# Fitting an antibody to a mixed surface on MacB

A surface that mixes charged, polar and hydrophobic side chains poses a chemical problem: a binder must cover the oily patches while compensating the polar groups it strips of water. Our example is the macrolide export ATP-binding/permease protein MacB from Enterobacterales, and the binder is an antibody Fv. All structures and shifts in binding described here come from computation, not measurement.

Target sequence: MINLHIREKKFRDKTILIDTSMEIMEGGFYIITGPSGVGKSSLLNIIGLLDGDFFGDYIFYGEKICSCDRNKMQELRRLYFGYVFQDSLINERQDLTRNTLCSVEYSKQKDKKKNVDQLLSMVGLHFKNGCSSVLSGGEKQRLALARALIKQPKILLADEPTASLDRENKKVIMNILNSFNNDGGTIIMVTHDFELITNNMEVITLNNC

Starting design: VH: QVQLQESGPGLVKPSETLSLTCTVSGFSVGNNAWHWVRQAPGKGLEWLGVINSGGITDYNTPFTSRLTISVDTSKNQFSLKLSSVTAADTAVYYCARQSDGGLDHWGQGTLVTVSS VL: EIVLTQSPDFQSVTPKEKVTITCRASQSVLYDLHWYQQKPDQSPKLLIKHVSSLQSGIPSRFSGSGSGTDFTLTINSLEAEDAATYYCQQSLSYPRTFGQGTKLEIK

Backbone model:
């Protein structure tokens, strides 16, 4: 699926990644670990085509992706990638349906509306009239995951998706991620929570430069 | 080895419901997504619908009002019901497993004839 | 819905010749294009996933190329056993769709 070789990645003239290579296989579940500040989120953003500013090669399904082709990168992000961040970024003034559909192109939102109720039920959220402001942090994170999944991505990028969640909410998030992976979805996740790692996951450990 | 096998009546009367079952062996039906595809005699392949591990379904547009796909994890099976059939529904019906977008395992197919 | 149009519909070919089958999508399917072989009275068989990924047990004379809207299945040295109908299929969106098929026969 993805073959990535980072010869060098800099941030403010400091090298944060050097000679880093990886191959992401279809349907894999990958865990990126390492010390704080080692470049885990930078690596995730490069994999997710959110950051093309590095020296190296990015190959997607055998085609080299040029960081200068912003239209191609945007098309791939829209059609192939879903993103879950530690901060849920839920609009508290919108209801659950509107927060879920915001990742879907306007022209396709009517067709996806029937799937919203099924997906909200899958993430353990009942439809509530009114605003998303009544949700706990764990419920907001589950809603953010529904938002990423409704557009049916092939690759899900998750940056600390369970950080600051209690044990029960961690189990719910991980069950949803495992369900996506069991359907053939590819996951790349940054986490410091080693109890979540199972033998079906491939761990990529980053070290300081 | 993953194996899929369709079963059900080979003859269905017009206006009745066509009902088929796909039995999966060597793999859990609770994983991956599962498809129904049909092929009218001498014609090409027509996608009917899918059910995923979470029970979410999607159906081809002409069939949205007549088609129901369901899963029975206790029997390791998934099923198709097509209501109000006509002679146009005469076809070989295949069940298939999705792997990374492709349909990598197929049943042998079963011919269903709609005739009075 | 995404319409897939194959060309040609039918081709009669001599063994050991190179055969090219094309599939054109009505809108971009990016890399979500797969190829199937169906022999008479048999189920379809997956040959190639994601444009060019050859499935296990499929002979290396089969290859695929393309992206976006234009895709090609190539058989570099046709063998008698390759007489079949070939289908492309997209998995970018629902409904899933197949091409109308290309039938290859041996002269």
């Amino acid at each position: 699926m993805i073959n990535l070789h980072i010869r060098e990645k800099k941030f403010r003239d400091k090298t944060i990644l050097i000679d880093t290579s990886m191959e992401i296989m279809e349907g894999g579940f990958y865990i990126i670990t390492g010390p704080s500040g080692v470049g885990k989120s930078s690596l995730l953003n490069i994999i997710g085509l959110l950051d093309g500013d590095f020296f190296g090669d990015y190959i997607f399904y055998g085609e080299k992706i040029c960081s200068c082709d912003r239209n191609k990168m945007q098309e791939l992000r829209r059609l192939y990638f879903g993103y879950v961040f530690q901060d849920s970024l839920i609009n508290e003034r919108q209801d659950l349906t509107r927060n879920t559909l915001c990742s879907v192109e306007y022209s396709k939102q009517k067709d996806k509306k029937k799937n919203v109720d099924q997906l909200l039920s899958m993430v353990g959220l009942h439809f509530k009239n009114g605003c998303s402001s009544v949700l706990s942090g764990g419920e907001k994170q589950r809603l953010a995951l529904a938002r990423a999944l409704i557009k049916q991505p092939k690759i899900l990028l998750a940056d600390e998706p369970t950080a600051s969640l209690d044990r029960e909410n961690k189990k719910v998030i991980m069950n949803i991620l495992n369900s996506f992976n069991n359907d053939g979805g590819t996951i790349i996740m940054v986490t410091h929570d080693f109890e979540l790692i199972t033998n079906n996951m491939e761990v990529i450990t980053l070290n300081n430069c | 080895q993953v194996q899929l096998q369709e079963s059900g009546p080979g003859l269905v009367k017009p206006s009745e419901t066509l009902s088929l079952t796909c039995t999966v062996s060597g793999f859990s039906v609770g994983n991956n997504a599962w498809h129904w595809v049909r092929q009218a005699p001498g014609k090409g392949l027509e996608w009917l619908g899918v059910i995923n591990s979470g029970g979410i379904t999607d159906y081809n547009t002409p069939f949205t009002s007549r088609l129901t796909i369901s899963v029975d994890t206790s029997k390791n099976q998934f099923s198709l019901k097509l209501s109000s059939v006509t002679a146009a529904d005469t076809a070989v019906y295949y069940c298939a497993r999705q792997s990374d977008g492709g349909l990598d395992h197929w049943g042998q197919g079963t011919l269903v004839t709609v005739s009075s | 819905e995404i319409v897939l149009t194959q060309s040609p519909d039918f081709q009669s070919v001599t063994p050991k010749e190179k055969v090219t089958i094309t599939c054109r999508a009505s809108q971009s399917v990016l890399y979500d294009l797969h190829w199937y072989q169906q022999k008479p009275d048999q189920s379809p068989k997956l040959l190639i996933k994601h444009v060019s990924s050859l499935q296990s047990g499929i002979p290396s004379r089969f290859s695929g190329s393309g992206s976006g809207t234009d895709f090609t299945l190539t058989i570099n040295s046709l063998e008698a056993e390759d007489a079949a109908t070939y289908y492309c299929q997209q998995s970018l969106s629902y409904p899933r769709t197949f091409g109308q098929g290309t039938k290859l026969e041996i002269k």

Numbering is sequential along each chain, and binder residues are labelled heavy or light. Each mutant is built on, and compared with, the best design so far, called the template.

## 1. Heavy N52D

Heavy N52, in CDR-H2, only grazes target D183. In the N52D mutant, the predicted bond with the target is weaker than in the template. Its placement is uncertain, but repulsion between neighbouring carboxylates is a plausible cause.

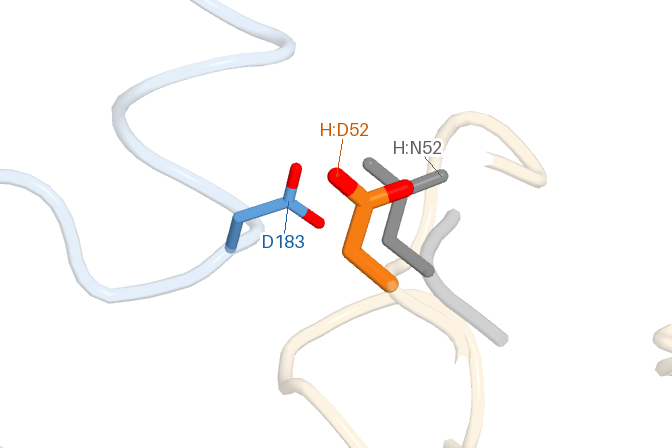
Heavy N52D near target D183, with the old side chain gray, the new one orange and target residues blue. Only one of the repeated predictions is pictured each time, with dashes for its possible hydrogen bonds; some don't hold up in repeat predictions, and the text doesn't count them.

## 2. Light Y31L

Light Y31, in CDR-L1, rests against target F60, Y61, E63 and Y80, hydrogen-bonds to E63 and K72, and makes a backbone hydrogen bond to Y80. For this binder, Y31L is predicted to hinder binding. No reliable structure emerges, though leucine presumably cannot replace both a broad ring and a hydroxyl.

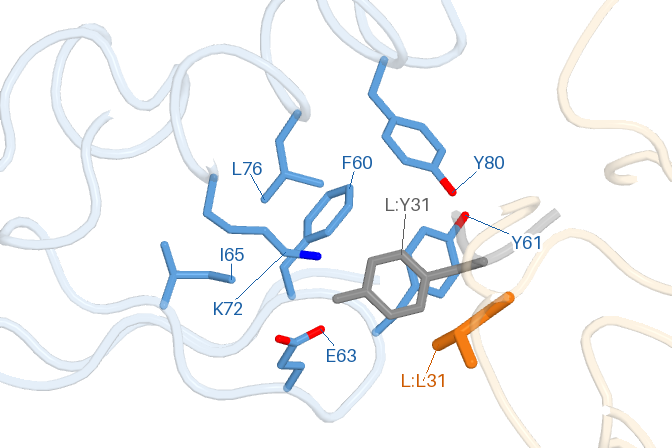
Light Y31L among target F60, Y61, E63, K72 and Y80.

## 3. Heavy A33L and light D32L

Heavy A33, in CDR-H1, brushes target D183. Light D32, in CDR-L1, touches and hydrogen-bonds to target Y80 and forms a salt bridge with target K154. The mutant is computed to engage the target less strongly than the template does. Its contacts are unresolved, so lost polar bonds, crowding at heavy 33 or both could be responsible.

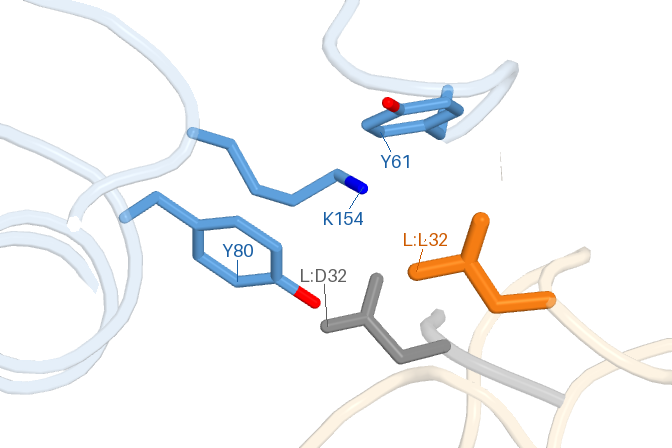
Light D32L beside target Y61, Y80 and K154.

## 4. Heavy D100K and light D32L

Heavy D100, in CDR-H3, lies against the like-charged target E26, while light D32 holds target Y80 and K154. In this mutant, the predicted bond is weaker than in the template, and the binding geometry is unclear. Lysine might complement target E26, but its effect cannot be separated from the loss of light D32.

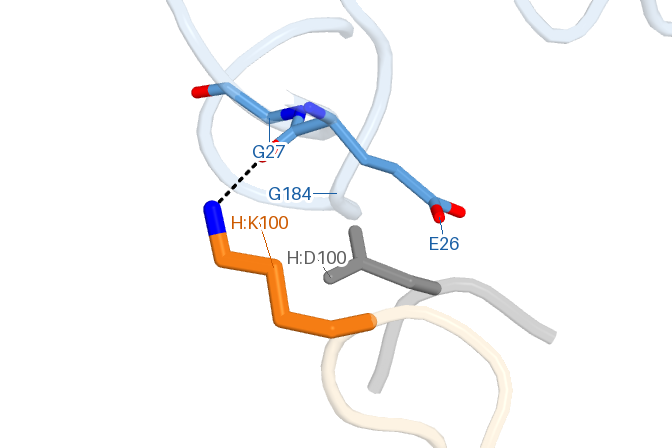
Heavy D100K near target E26, G27 and G184.

## 5. Heavy D100L

Now heavy D100, the neighbour of target E26, changes alone. D100L is predicted to help binding greatly, and this mutant becomes the template.

Leucine contacts target E26 and G184. Heavy A33 gains a backbone hydrogen bond to target D183, heavy S53 bonds to the backbone of target S179, and heavy I56 reaches target M122, although heavy N32 loses its backbone bond to target N182. A better fit at heavy 100 may let the neighbouring loops settle.

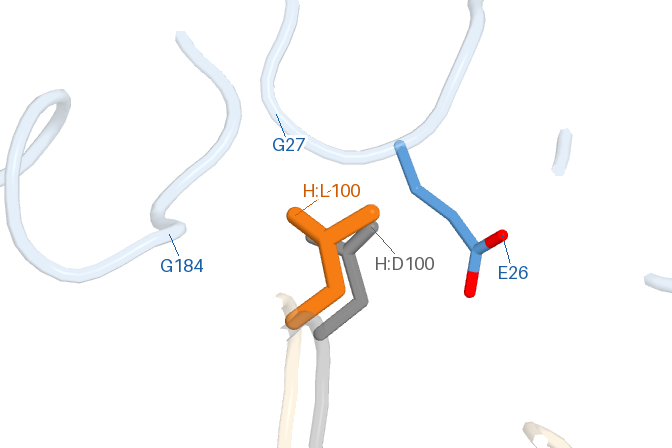
Heavy D100L near target E26, G27 and G184.

## 6. Light D32E

Light D32 has a hydrogen bond to target Y80 and a salt bridge to target K154. The D32E mutant is expected to engage the target about as strongly as the template, which stays. Glutamate keeps the hydrogen bond and lies against both residues, perhaps offsetting the loss of the salt bridge.

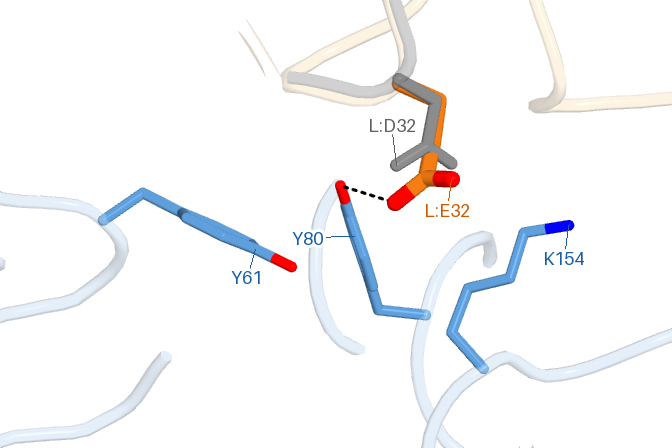
Light D32E beside target Y61, Y80 and K154.

## 7. Heavy D58N

Heavy D58, in CDR-H2, makes only glancing contact with target N115 and Q152. In the D58N mutant, the computed bond is far weaker than in the template. No dependable structure results, and such faint contacts do not explain so large a loss.

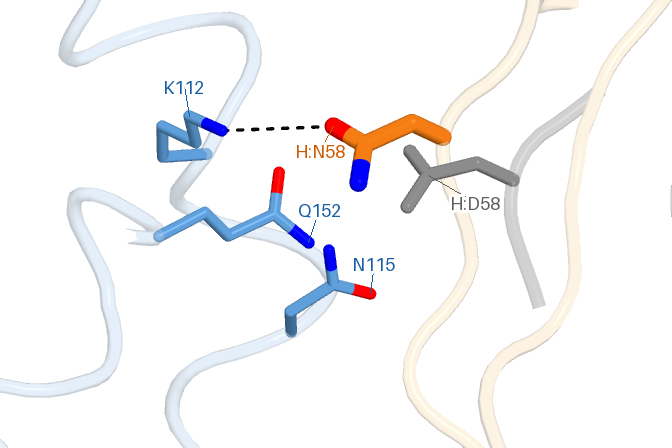
Heavy D58N near target K112, N115 and Q152.

## 8. Light Y31A

Light Y31 now leans on target F60 and Y61, with a hydrogen bond to E63 and a backbone one to Y80. Y31A is predicted to hinder binding severely. The new arrangement is uncertain, but a methyl group probably leaves the aromatic patch uncovered and target E63 without its partner.

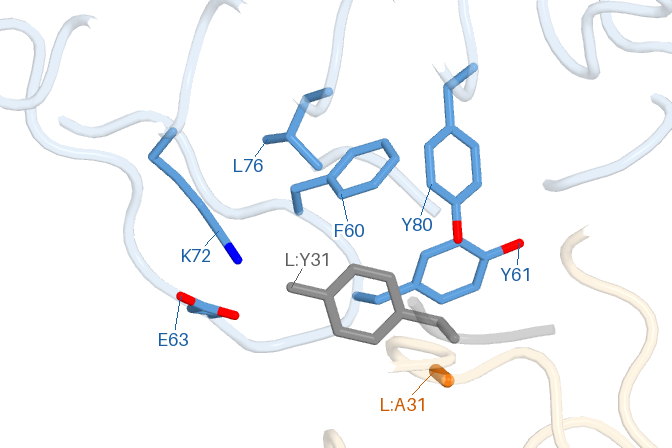
Light Y31A among target F60, Y61, E63 and Y80.

## 9. Heavy G54L and light S93D

Heavy G54, in CDR-H2, skims target M122 and S179, and light S93, in CDR-L3, has no lasting contact. The mutant is modelled to engage the target more strongly than the template, and both changes are carried forward.

Heavy L54 nestles against target M122 and S179 and makes a backbone hydrogen bond to target Q118, which loses its bond to heavy T57. Light D93 forms a salt bridge with target K108. Hydrophobic burial, charge pairing or both may supply the gain.

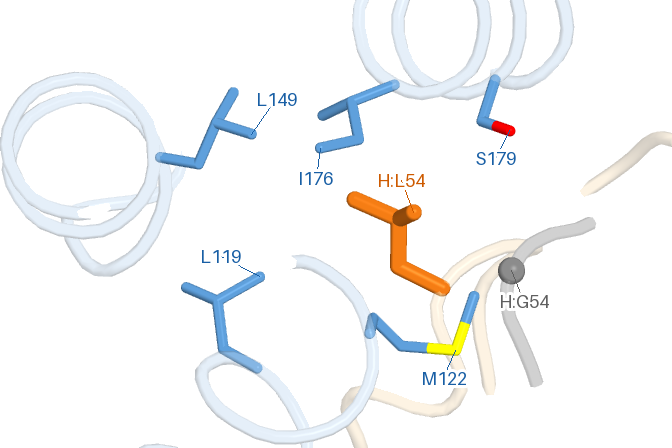
Heavy G54L among target L119, M122, L149, I176 and S179.

## 10. Light D32I

Light D32 sits against target Y80 and K154, with its hydrogen bond and salt bridge intact. In the D32I mutant, predicted binding is much weaker than in the template. The model gives no firm placement, but isoleucine can make neither polar interaction, which likely accounts for the loss.

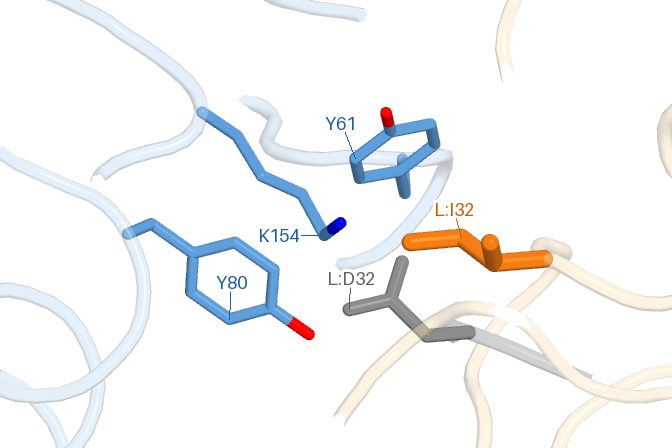
Light D32I beside target Y61, Y80 and K154.

## 11. Light D32N and light Y94Q

Light D32 pairs with target Y80 and K154, and light Y94, in CDR-L3, covers target Q152. Together, these changes are predicted to hinder binding greatly. Asparagine keeps the hydrogen bond but loses the salt bridge, glutamine scarcely reaches target Q152, and heavy L100 leaves target G184. Lost charge would fit the other results at light 32, although the missing ring may also matter.

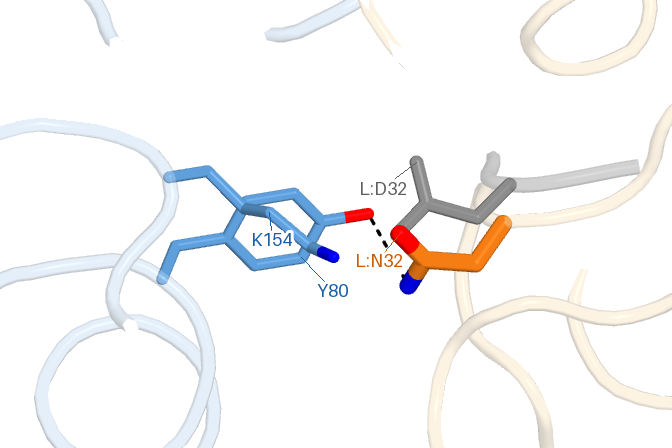
Light D32N beside target Y80 and K154.

## 12. Heavy L100E

Heavy L100 contacts target E26 and G184. The L100E mutant is computed to engage the target about as strongly as the template, so leucine stays. Glutamate still touches target E26, while heavy L54 reaches target I176 and heavy G55 gains a backbone hydrogen bond to target Q118. Since an acid is tolerated here, the original aspartate's drawback may have been shape or reach more than charge.

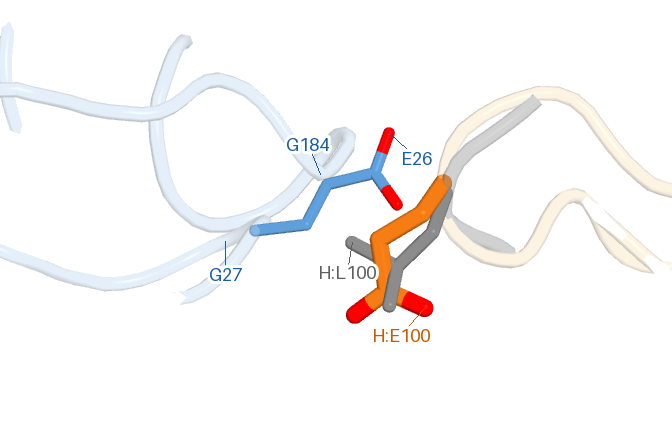
Heavy L100E near target E26, G27 and G184.

## 13. Heavy L54K

Heavy L54 lies on target M122 and S179 and bonds through its backbone to target Q118. In the L54K mutant, the expected bond with the target is far weaker than in the template. Its contacts cannot be assigned, but burying a charge in this largely hydrophobic patch is probably costly.

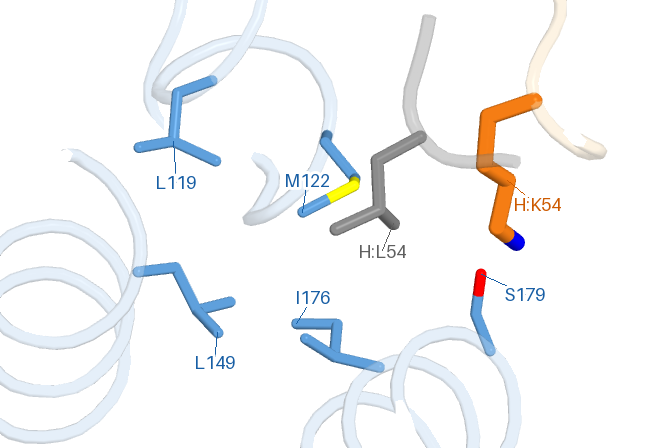
Heavy L54K among target L119, M122, L149, I176 and S179.

## 14. Light R96Q

Light R96, in CDR-L3, places a positive charge near target K154. R96Q is predicted to be roughly binding-neutral and is not kept. Glutamine finds no stable partner, while light K49 gains a salt bridge with target E26. The apparent repulsion from arginine may therefore cost little.

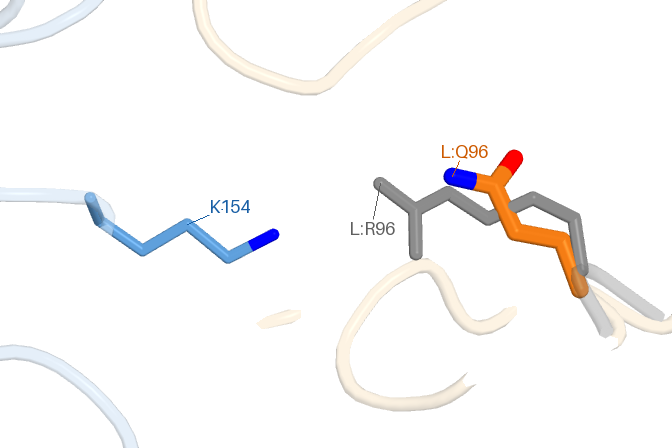
Light R96Q near target K154.

## 15. Light L30Y

Light L30, in CDR-L1, rests on the target helix bearing L76, L79 and Y80. The L30Y mutant is predicted to engage the target less strongly than the template. Tyrosine touches target K72, E75, L76 and L79 and hydrogen-bonds to E75, but no longer meets Y80. Heavy D58 also loses its hydrogen bond to target Q152. These losses may outweigh the added contacts.

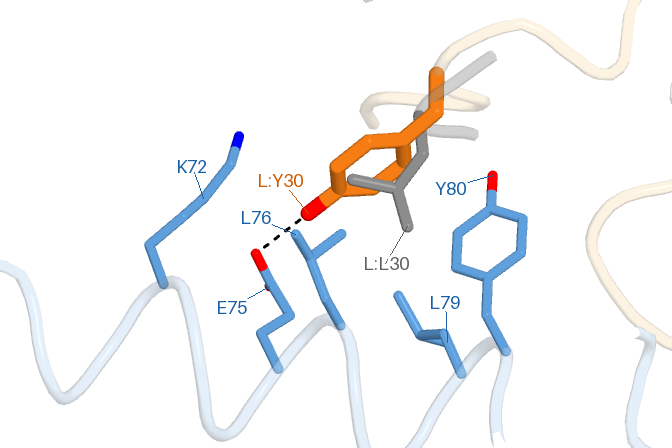
Light L30Y along target K72, E75, L76, L79 and Y80.

## 16. Heavy D58N

In the present template, heavy D58 forms a salt bridge with target K112 and a hydrogen bond with target Q152. In the D58N mutant, the predicted bond with the target is stronger, making it the new template.

Asparagine keeps the hydrogen bond and gives up the salt bridge, while heavy L54 gains contact with target I176. The same change fares far worse in mutant 7, before heavy G54L and light S93D are present. Those changes may alter how the loop sits, though the contacts do not fully explain the reversal.

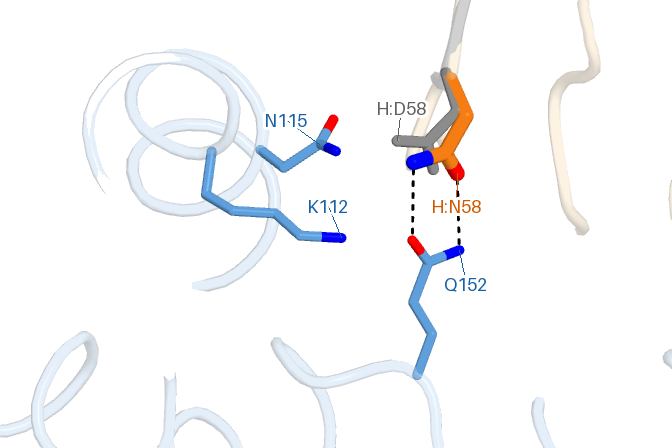
Heavy D58N near target K112, N115 and Q152.

## 17. Heavy L54A and light Y31D

Heavy L54 touches target I176 and S179, with a backbone bond to Q118. Light Y31 covers target F60, Y61 and E63 and hydrogen-bonds to E63. The pair of changes is predicted to hinder binding severely, and no trustworthy structure emerges. Both remove nonpolar surface, and aspartate may repel target E63, but their shares cannot be separated.

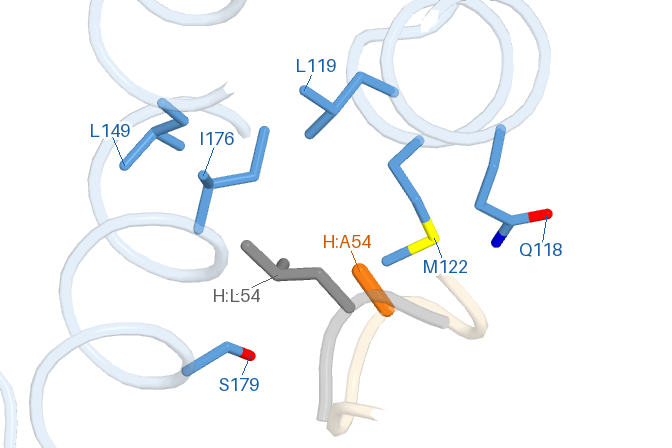
Heavy L54A, laid onto the template's pose, near target Q118, M122, I176 and S179.

## The final design and what the target wants

The best design is mutant 16, which carries heavy G54L, D58N and D100L with light S93D. Its predicted binding is far better than the starting design's.

Final sequence: VH: QVQLQESGPGLVKPSETLSLTCTVSGFSVGNNAWHWVRQAPGKGLEWLGVINSLGITNYNTPFTSRLTISVDTSKNQFSLKLSSVTAADTAVYYCARQSLGGLDHWGQGTLVTVSS VL: EIVLTQSPDFQSVTPKEKVTITCRASQSVLYDLHWYQQKPDQSPKLLIKHVSSLQSGIPSRFSGSGSGTDFTLTINSLEAEDAATYYCQQSLDYPRTFGQGTKLEIK

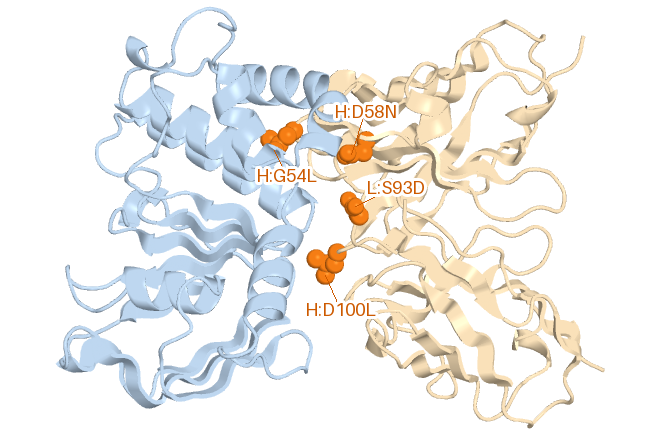
The whole final complex, with the target pale blue, the binder pale orange and side chains that differ from the start as orange spheres.

On the light chain, the predictions favor tyrosine at 31 against target F60, Y61 and E63, and an acid at 32 beside target Y80 and K154. They prefer leucine to tyrosine at light 30. Aspartate at light 93, facing target K108, is favored together with leucine at heavy 54, near target I176 and S179.

Elsewhere on the heavy chain, they favor asparagine over aspartate at 52, beside target D183, and leucine over aspartate at 100, where glutamate also serves. Asparagine at heavy 58 is favored only with heavy L54 and light D93 in place. The predictions argue against losing the ring at light 31, removing the acid at light 32 or putting lysine at heavy 54.